# Side-chain requirements for a minibinder against a Methylophaga zinc-finger protein

A surface that mixes aromatic rings with carboxylates asks two things of a binder: it must cover the nonpolar patches, and it must compensate the charged groups that it shields from water. The site studied here posed this problem across several strands, loops and a helical segment. It belongs to a transcription factor zinc-finger domain-containing protein from Methylophaga, of which the sequence shown may be one domain.

Target sequence: MSDKCKCMKPPFFYLDFDSIDIGEDGLGEITVDTCKRCGTKWIKYLIEEPQLTKSGRWWRALIGKNEENKISANTPKTYIENQDWCFVGGSYFDGEVHKKERPICIH

The starting design was a helical minibinder of 70 residues: QDLFDEMKDRVPGNPKAQEFAERMRRRFLRELEREGIDPADVTRADALRFLLETYGGNEDFARLMRLAYQ

Computed backbone of the complex, before any changes:
């Protein structure tokens, strides 16, 4: 069911998710986004420089079943970098979304 | 209803604009926390001042404001 869901492929619509703020690690902010349709949970890591147009970039990866306890503001990007794949996108209005497979390097 | 909810309500068919407004709220709330300011003491003018100081040269912010208020 979750692998058929709309949340498994772009585009991703903000209103399709319930987002919980996990915090920030000094470089980026972390949310856990739960799909309203299927309940699949995603970790999202966002880096932006608000003064700069089109500065934002984000990574979005599945949270495995029973892995929610591995999600922490202390090591937020480690979880994503250890996945087989994630989605990567740009900020605001004009960013395109693509799938990234290993190696996933968040900068 | 705060400024960020107002912005989201004004762009109901634009999920990217709604997400942007919510990201601005999160950044504002984190700044209040860093400064030790209780969100209950914050006015609409305070939020708007923060946005102008933080995003004032950002054309994506200008686009959001046009979508919501023009």
């Amino acid at each position: 069911m979750s692998d058929k869901c709309k949340c498994m492929k772009p585009p991703f619509f903000y209103l399709d998710f319930d987002s919980i703020d996990i915090g920030e690690d000094g470089l980026g902010e972390i949310t856990v986004d739960t799909c309203k349709r299927c309940g699949t949970k995603w970790i999202k890591y966002l880096i932006e420089e608000p003064q700069l147009t089109k500065s934002g970039r984000w990574w979005r990866a599945l949270i495995g079943k029973n892995e929610e306890n591995k999600i922490s503001a202390n090591t937020p990007k480690t979880y994503i970098e250890n996945q087989d794949w994630c989605f990567v996108g740009g900020s605001y209005f004009d960013g395109e979304v693509h799938k990234k497979e290993r190696p996933i390097c968040i900068h | 209803q705060d400024l960020f909810d107002e912005m989201k309500d004004r762009v109901p068919g634009n999920p990217k604009a709604q997400e942007f407004a919510e990201r601005m709220r999160r950044r504002f709330l984190r700044e209040l926390e860093r400064e030790g300011i209780d969100p209950a003491d914050v006015t609409r003018a305070d939020a708007l001042r923060f946005l102008l100081e933080t995003y004032g040269g950002n054309e994506d912010f200008a686009r959001l404001m046009r979508l919501a208020y023009q």

No binding was measured, and every structure and outcome described here was computed. Each mutant was made from the running best and compared with it.

## 1. D5E and R23V

After D5E and R23V, the predicted affinity for the target was higher. In the binder's second helix, Arg23 had lain against target Leu46 and Tyr92, and the smaller valine retained Leu46. Nearby, binder Arg27 left target Pro50 and gained a salt bridge to Glu29. Position 5, in the first helix, made no steady contact with either side chain. A nonpolar residue plausibly suited the leucine better than a charged one, although the changes were not separated. Both were carried forward.

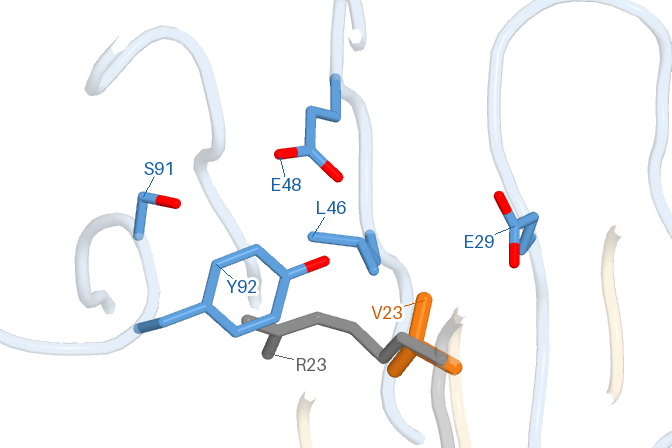
R23V near target Leu46 and Tyr92, with the old side chain gray, the new one orange and target residues blue. These views use one predicted model apiece and draw its polar contacts as dashes; the description keeps to bonds found in a majority of the models.

## 2. N58Y and L64H

Together, N58Y and L64H pushed predicted binding sharply downward, and no reliable complex was obtained. Binder Asn58, in the loop before the fourth helix, had hydrogen-bonded to the backbone of target Pro50, while Leu64 in that helix only grazed target Phe93. Tyrosine may have been too bulky to replace the amide, or histidine too polar to replace the leucine.

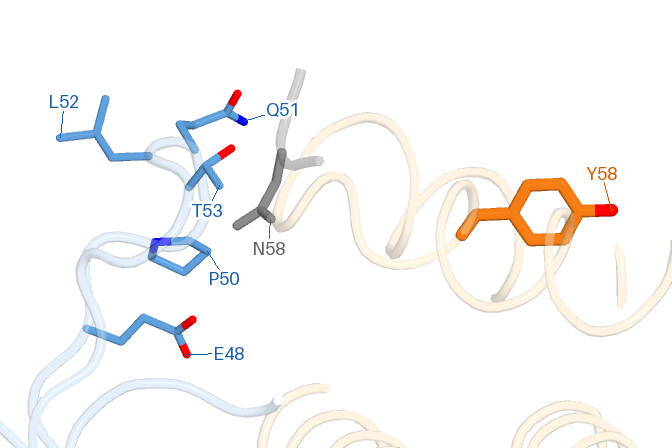
N58Y superimposed on the earlier pose, near target Pro50, Leu52 and Thr53.

## 3. R63P

Once R63P was made, the modelled interaction was severely undermined. Arg63, in the binder's fourth helix, had rested on target Phe93 and formed a salt bridge with Asp94. Proline cannot supply that charge and also interrupts helical hydrogen bonding, so the uncertain placement of this mutant could reflect lost contacts, a distorted helix or both.

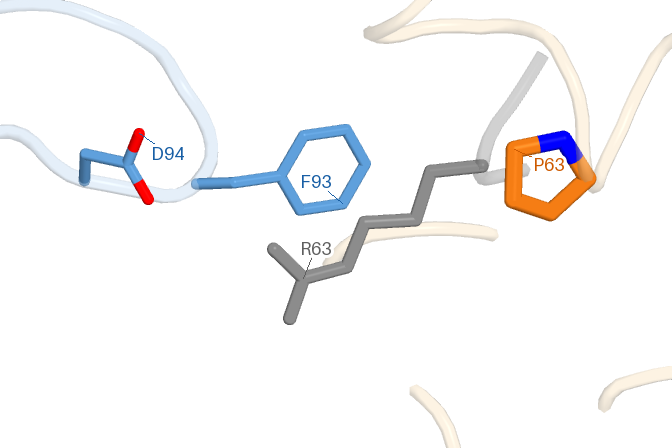
R63P beside target Phe93 and Asp94.

## 4. Y55L

With Y55L in place, predicted binding was much weaker than for the running best, and the binding mode was poorly defined. Tyr55, in the binder's third helix, had packed against target Pro50. Aromatic faces pair well with proline rings, and this single change suggested that hydrophobicity alone was insufficient there.

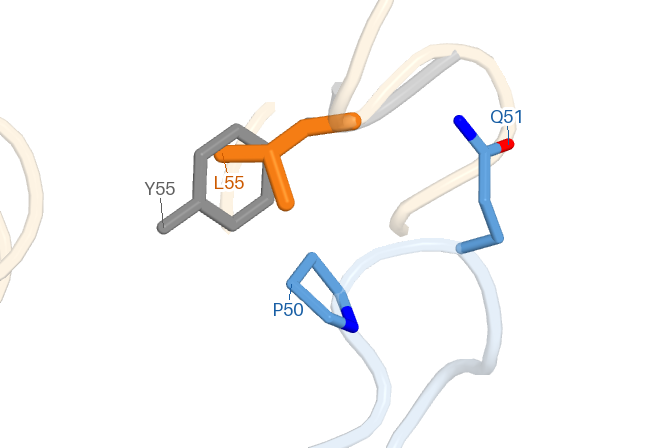
Y55L superimposed on the earlier pose, near target Pro50 and Gln51.

## 5. R27Q and E59D

The mutant carrying R27Q and E59D showed a large loss in computed affinity and no dependable pose. Binder Arg27 had bridged target Glu29 and Glu48, whose charges neutral glutamine cannot offset. Glu59, at the start of the binder's fourth helix, had packed on target Thr53 and hydrogen-bonded to it through its own backbone. Losing the cation seemed more serious than shortening the acid, though the pair could not establish this.

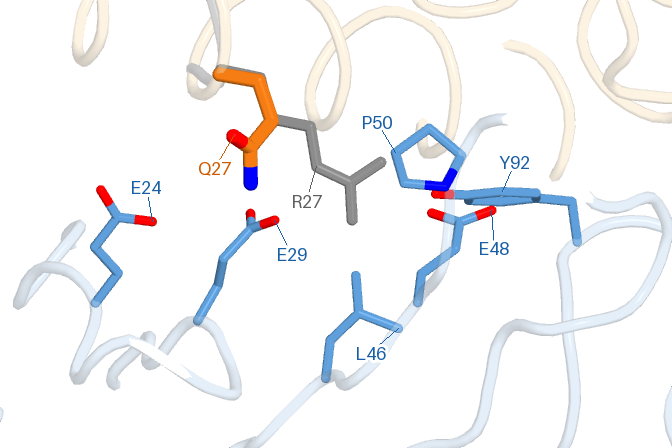
R27Q superimposed on the earlier pose, near target Glu29 and Glu48.

## 6. K16A

After K16A, the predicted affinity was higher. Lys16, in the binder's second helix, had touched target Tyr92 and Phe93 and hydrogen-bonded to the Phe93 backbone, whereas alanine kept only the packing on Phe93. Elsewhere, binder Asp60 exchanged a hydrogen bond to the backbone of target Lys54 for a salt bridge with that residue, and no longer sat close to the like-charged Asp94. Binder Gln18 also gained contact with target Tyr14. The small, helix-favoring alanine perhaps let the interface settle more comfortably, and it joined the running best.

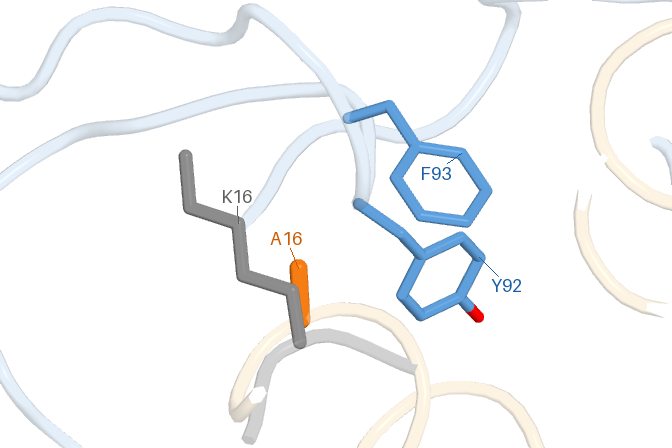
K16A beside target Tyr92 and Phe93.

## 7. F20D and Y55K

In combination, F20D and Y55K drove predicted binding steeply downward, leaving no credible complex. Phe20, in the binder's second helix, had packed against target Tyr92 and Phe93, and binder Tyr55 against Pro50. Each change replaced a ring with a charge at a nonpolar contact, where shedding water would probably be costly.

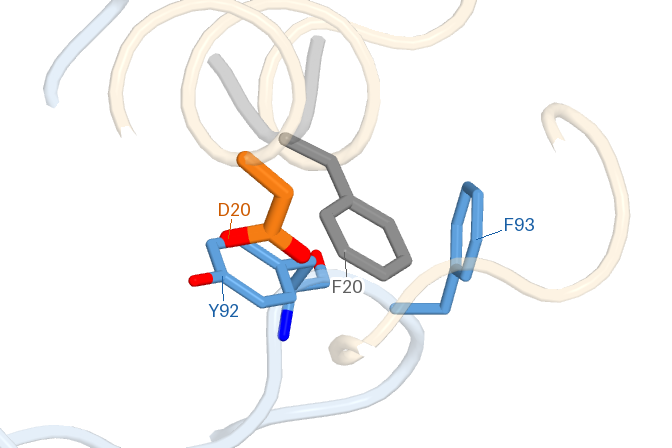
F20D superimposed on the earlier pose, near target Tyr92 and Phe93.

## 8. R27D and E59P

Once R27D and E59P were made, the modelled interaction was greatly weakened and its geometry became uncertain. Aspartate at binder position 27 would face target Glu29 and Glu48, presumably turning attraction into repulsion. Proline at position 59 lacks a backbone amide hydrogen and may also have disturbed the contact with target Thr53.

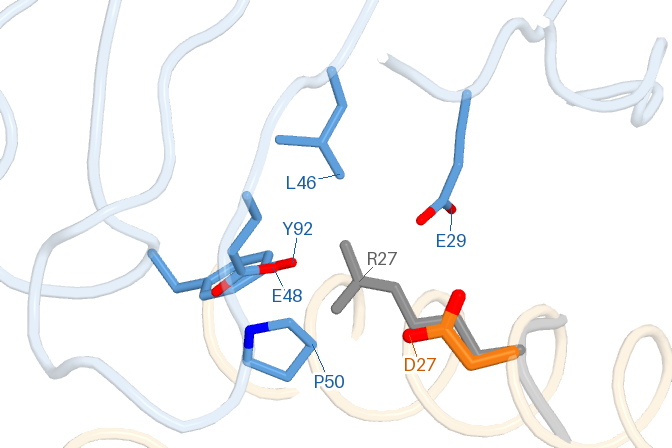
R27D superimposed on the earlier pose, near target Glu29 and Glu48.

## 9. E53Y and G57N

With E53Y and G57N in place, predicted binding was far weaker, and the binder could not be placed reliably. Glu53 in its third helix and Gly57 in the following loop had only brushed target Gln51, with Gly57 also near Thr53. These marginal contacts did not explain the loss, although the loop may have needed the backbone freedom of glycine.

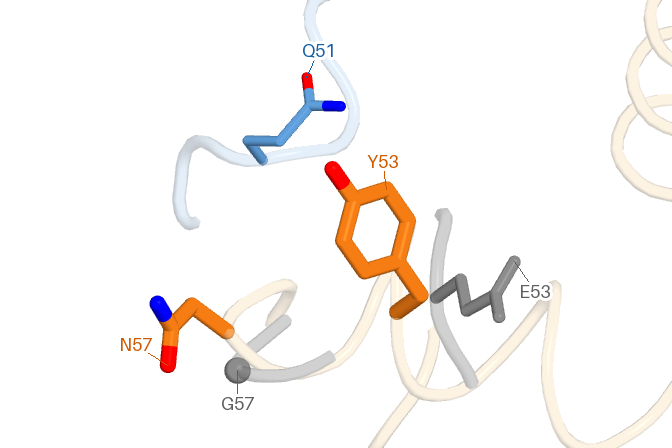
G57N and E53Y near target Gln51.

## 10. A16L and V23D

Combining A16L with V23D gave a large loss in computed affinity, without a well-defined complex. Binder Ala16 had sat against target Phe93, where leucine may have been crowded. Binder Val23 by then touched both Leu46 and Tyr92 of the target, a nonpolar setting unlikely to welcome a carboxylate. Either change could have been responsible.

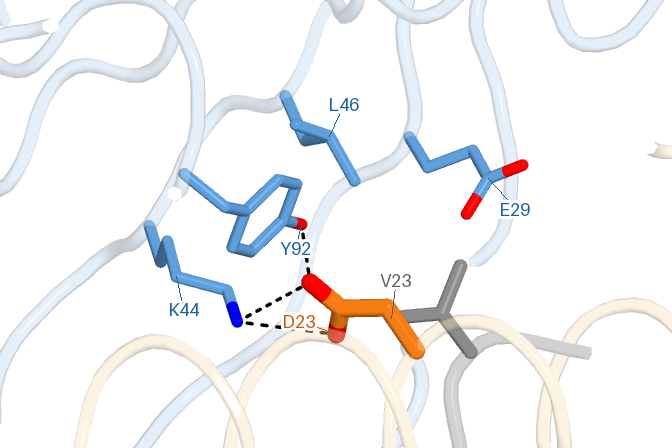
V23D near target Leu46 and Tyr92.

## 11. F20M and E59P

After F20M and E59P, the predicted affinity was much lower. Binder Met20 kept the contact with target Tyr92 but lost Phe93, while Pro59 still touched target Thr53 but no longer hydrogen-bonded to it. Binder Arg27 also lost its salt bridge to target Glu29, which paired with Arg26 instead. The interface had thus shifted in several places, and the cost could not be assigned to one change.

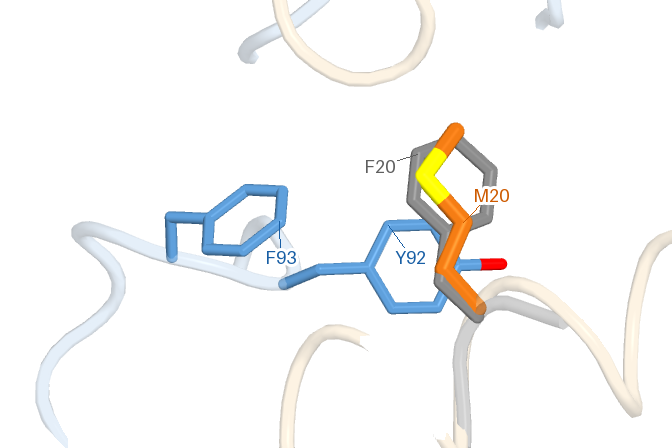
F20M beside target Tyr92 and Phe93.

## 12. E59N and R63N

Jointly, E59N and R63N sent predicted binding far downward. Binder Asn59 preserved both the packing and the backbone hydrogen bond with target Thr53. The short, neutral Asn63, however, scarcely reached target Phe93 and lost the salt bridge to Asp94. This pointed to position 63, in agreement with R63P, although removing the charge at position 59 may have contributed.

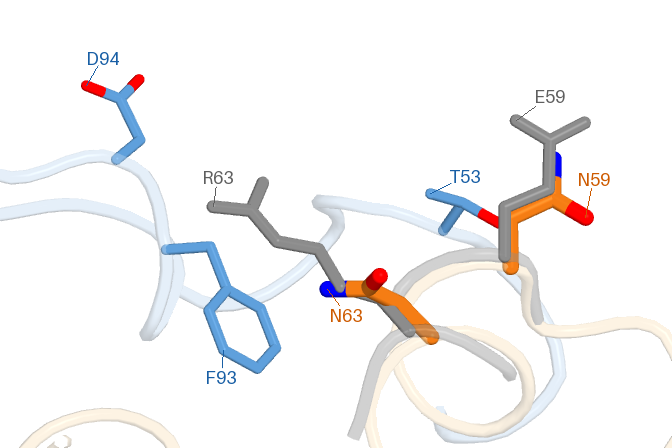
E59N and R63N near target Thr53, Phe93 and Asp94.

## 13. R27A

Once R27A was made, the modelled interaction was badly undermined, with no trustworthy pose. This mutant isolated binder Arg27. Because alanine suits a helix and introduces neither bulk nor repulsion, the likeliest cause was the loss of the arginine's packing and salt bridges with target Glu29 and Glu48.

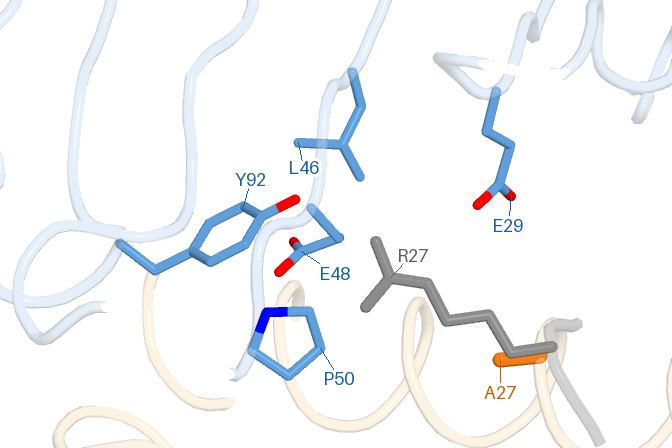
R27A near target Glu29 and Glu48.

## 14. R27S and D60P

With R27S and D60P in place, predicted binding was far weaker than for the running best, and the pose was unresolved. Serine, like alanine, could not pair with the two target glutamates. Proline removed the salt bridge from binder Asp60 to target Lys54, beside Phe93, but the expected cost of losing Arg27 obscured any separate effect.

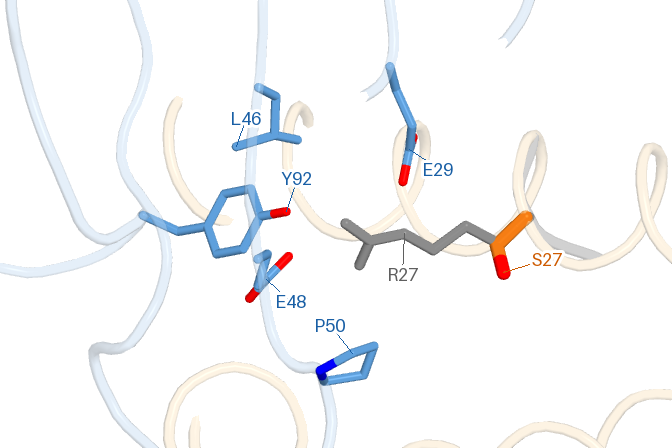
R27S superimposed on the earlier pose, near target Glu29 and Glu48.

## 15. P15R and E31Y

The mutant carrying P15R and E31Y, both in the binder's second helix, showed a gain in computed affinity. Arg15 packed on target Phe13 as proline had, and position 31 made no steady contact before or after. Binder Gln18 moved from target Tyr14 to Phe13, Lys8 reached Tyr14, and Glu19 gained a hydrogen bond to the Tyr14 backbone, while Phe20 lost contact with Phe93. Replacing proline may have let the start of the helix fit this aromatic pair better, but neither change was tested alone. Both were retained.

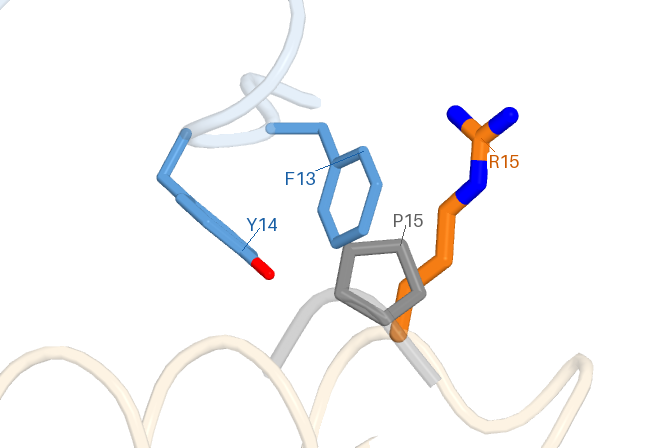
P15R beside target Phe13 and Tyr14.

## 16. F20M

After F20M alone, the predicted affinity was about the same, and the change was not adopted. Binder Phe20 now packed only on target Tyr92, a contact that the similarly nonpolar methionine maintained. This cast suspicion on E59P in mutant 11, although Phe20 had also touched Phe93 in that earlier background.

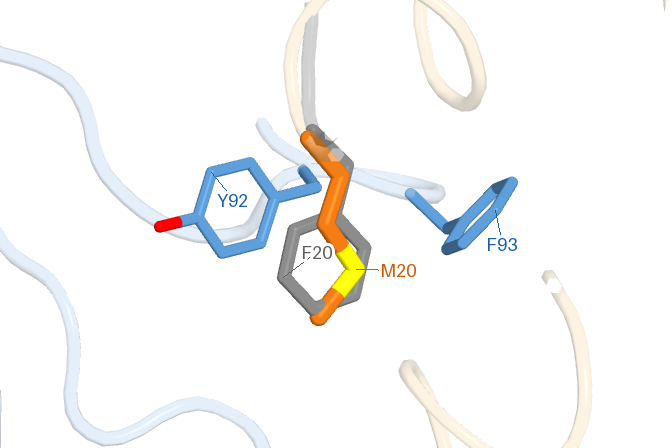
F20M near target Tyr92 and Phe93.

## 17. Q18L and V42A

Q18L and V42A moved predicted binding little in either direction, so the running best stood. Binder Leu18 packed on target Phe13 as glutamine had, and loop position 42 made no steady contact with either side chain. Binder Lys8 lost its contact with target Tyr14. Added hydrophobicity beside Phe13 brought no evident benefit in this pairing.

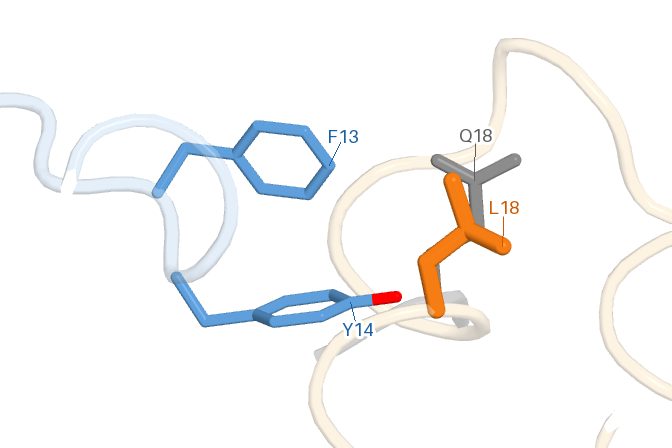
Q18L beside target Phe13 and Tyr14.

## 18. V23S and D60Q

Once V23S and D60Q were made, the modelled interaction was heavily undermined and no convincing complex emerged. Serine offered less nonpolar surface than binder Val23 to target Leu46 and Tyr92, while glutamine lacked the charge that paired binder Asp60 with target Lys54. Both losses were plausible causes.

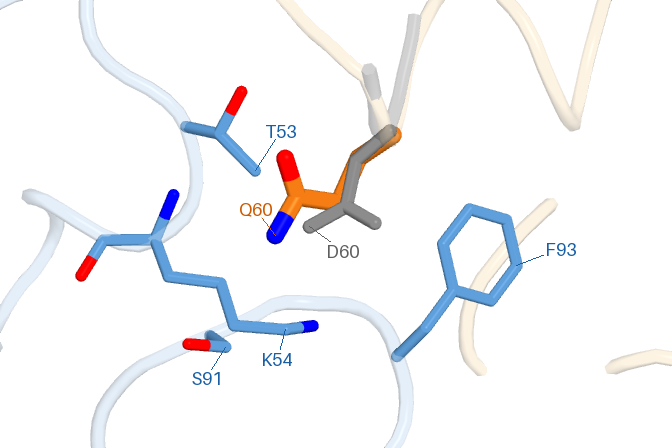
D60Q superimposed on the earlier pose, near target Lys54 and Phe93.

## 19. L64F

With L64F in place, predicted binding was weaker than for the running best. Binder Leu64 had come to pack on target Phe93, which phenylalanine only skimmed, and binder Asn58 lost contact with target Thr53. The larger, rigid ring apparently fitted this space less well than leucine.

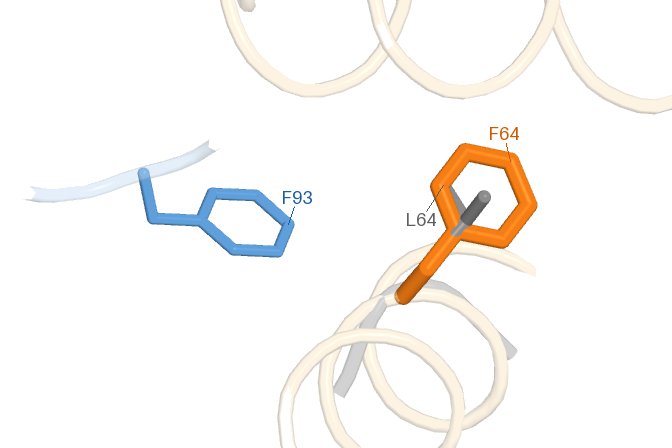
L64F beside target Phe93.

## The resulting design and the demands of the site

The best design overall was mutant 15, which had accumulated D5E, P15R, K16A, R23V and E31Y. Its interface was modelled with confidence, and its predicted binding was far stronger than that of the starting design.

Final sequence: QDLFEEMKDRVPGNRAAQEFAEVMRRRFLRYLEREGIDPADVTRADALRFLLETYGGNEDFARLMRLAYQ

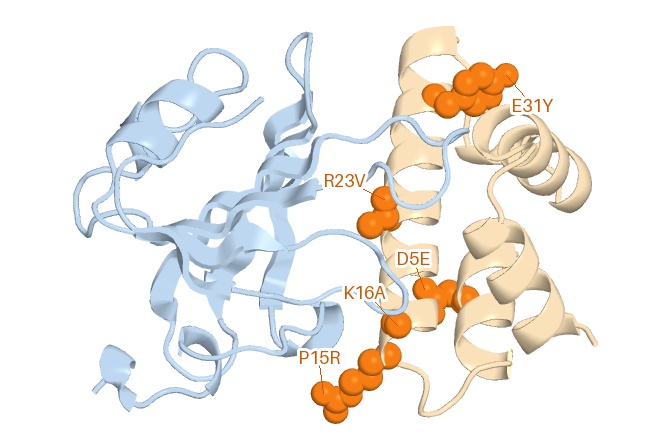
The whole final complex, with the target pale blue, the binder pale orange and side chains that differ from the start as orange spheres.

The predictions favored long, positive side chains opposite the target's acids, most clearly binder Arg27 against Glu29 and Glu48, and Arg63 against Asp94 and Phe93. Binder Arg30 and Arg34 added salt bridges to target Asp21, Glu29 and Glu24, but were never varied. Binder Asp60 supplied a negative partner for target Lys54, although it was changed only in pairs.

Around target Leu46, Tyr92 and Phe93, the models favored nonpolar binder residues of suitable size: alanine at 16, phenylalanine or methionine at 20, valine at 23 and leucine at 64. Target Pro50 appeared to need the aromatic Tyr55, with binder Asn58 and Glu59 providing hydrogen bonds along the same target loop. The residues facing target Phe13 and Tyr14 seemed more tolerant of change. The predictions argued against removing Arg27 or Arg63 and, less directly, against placing acids on the nonpolar patch, introducing proline into the fourth helix or enlarging the residues of the loop before it.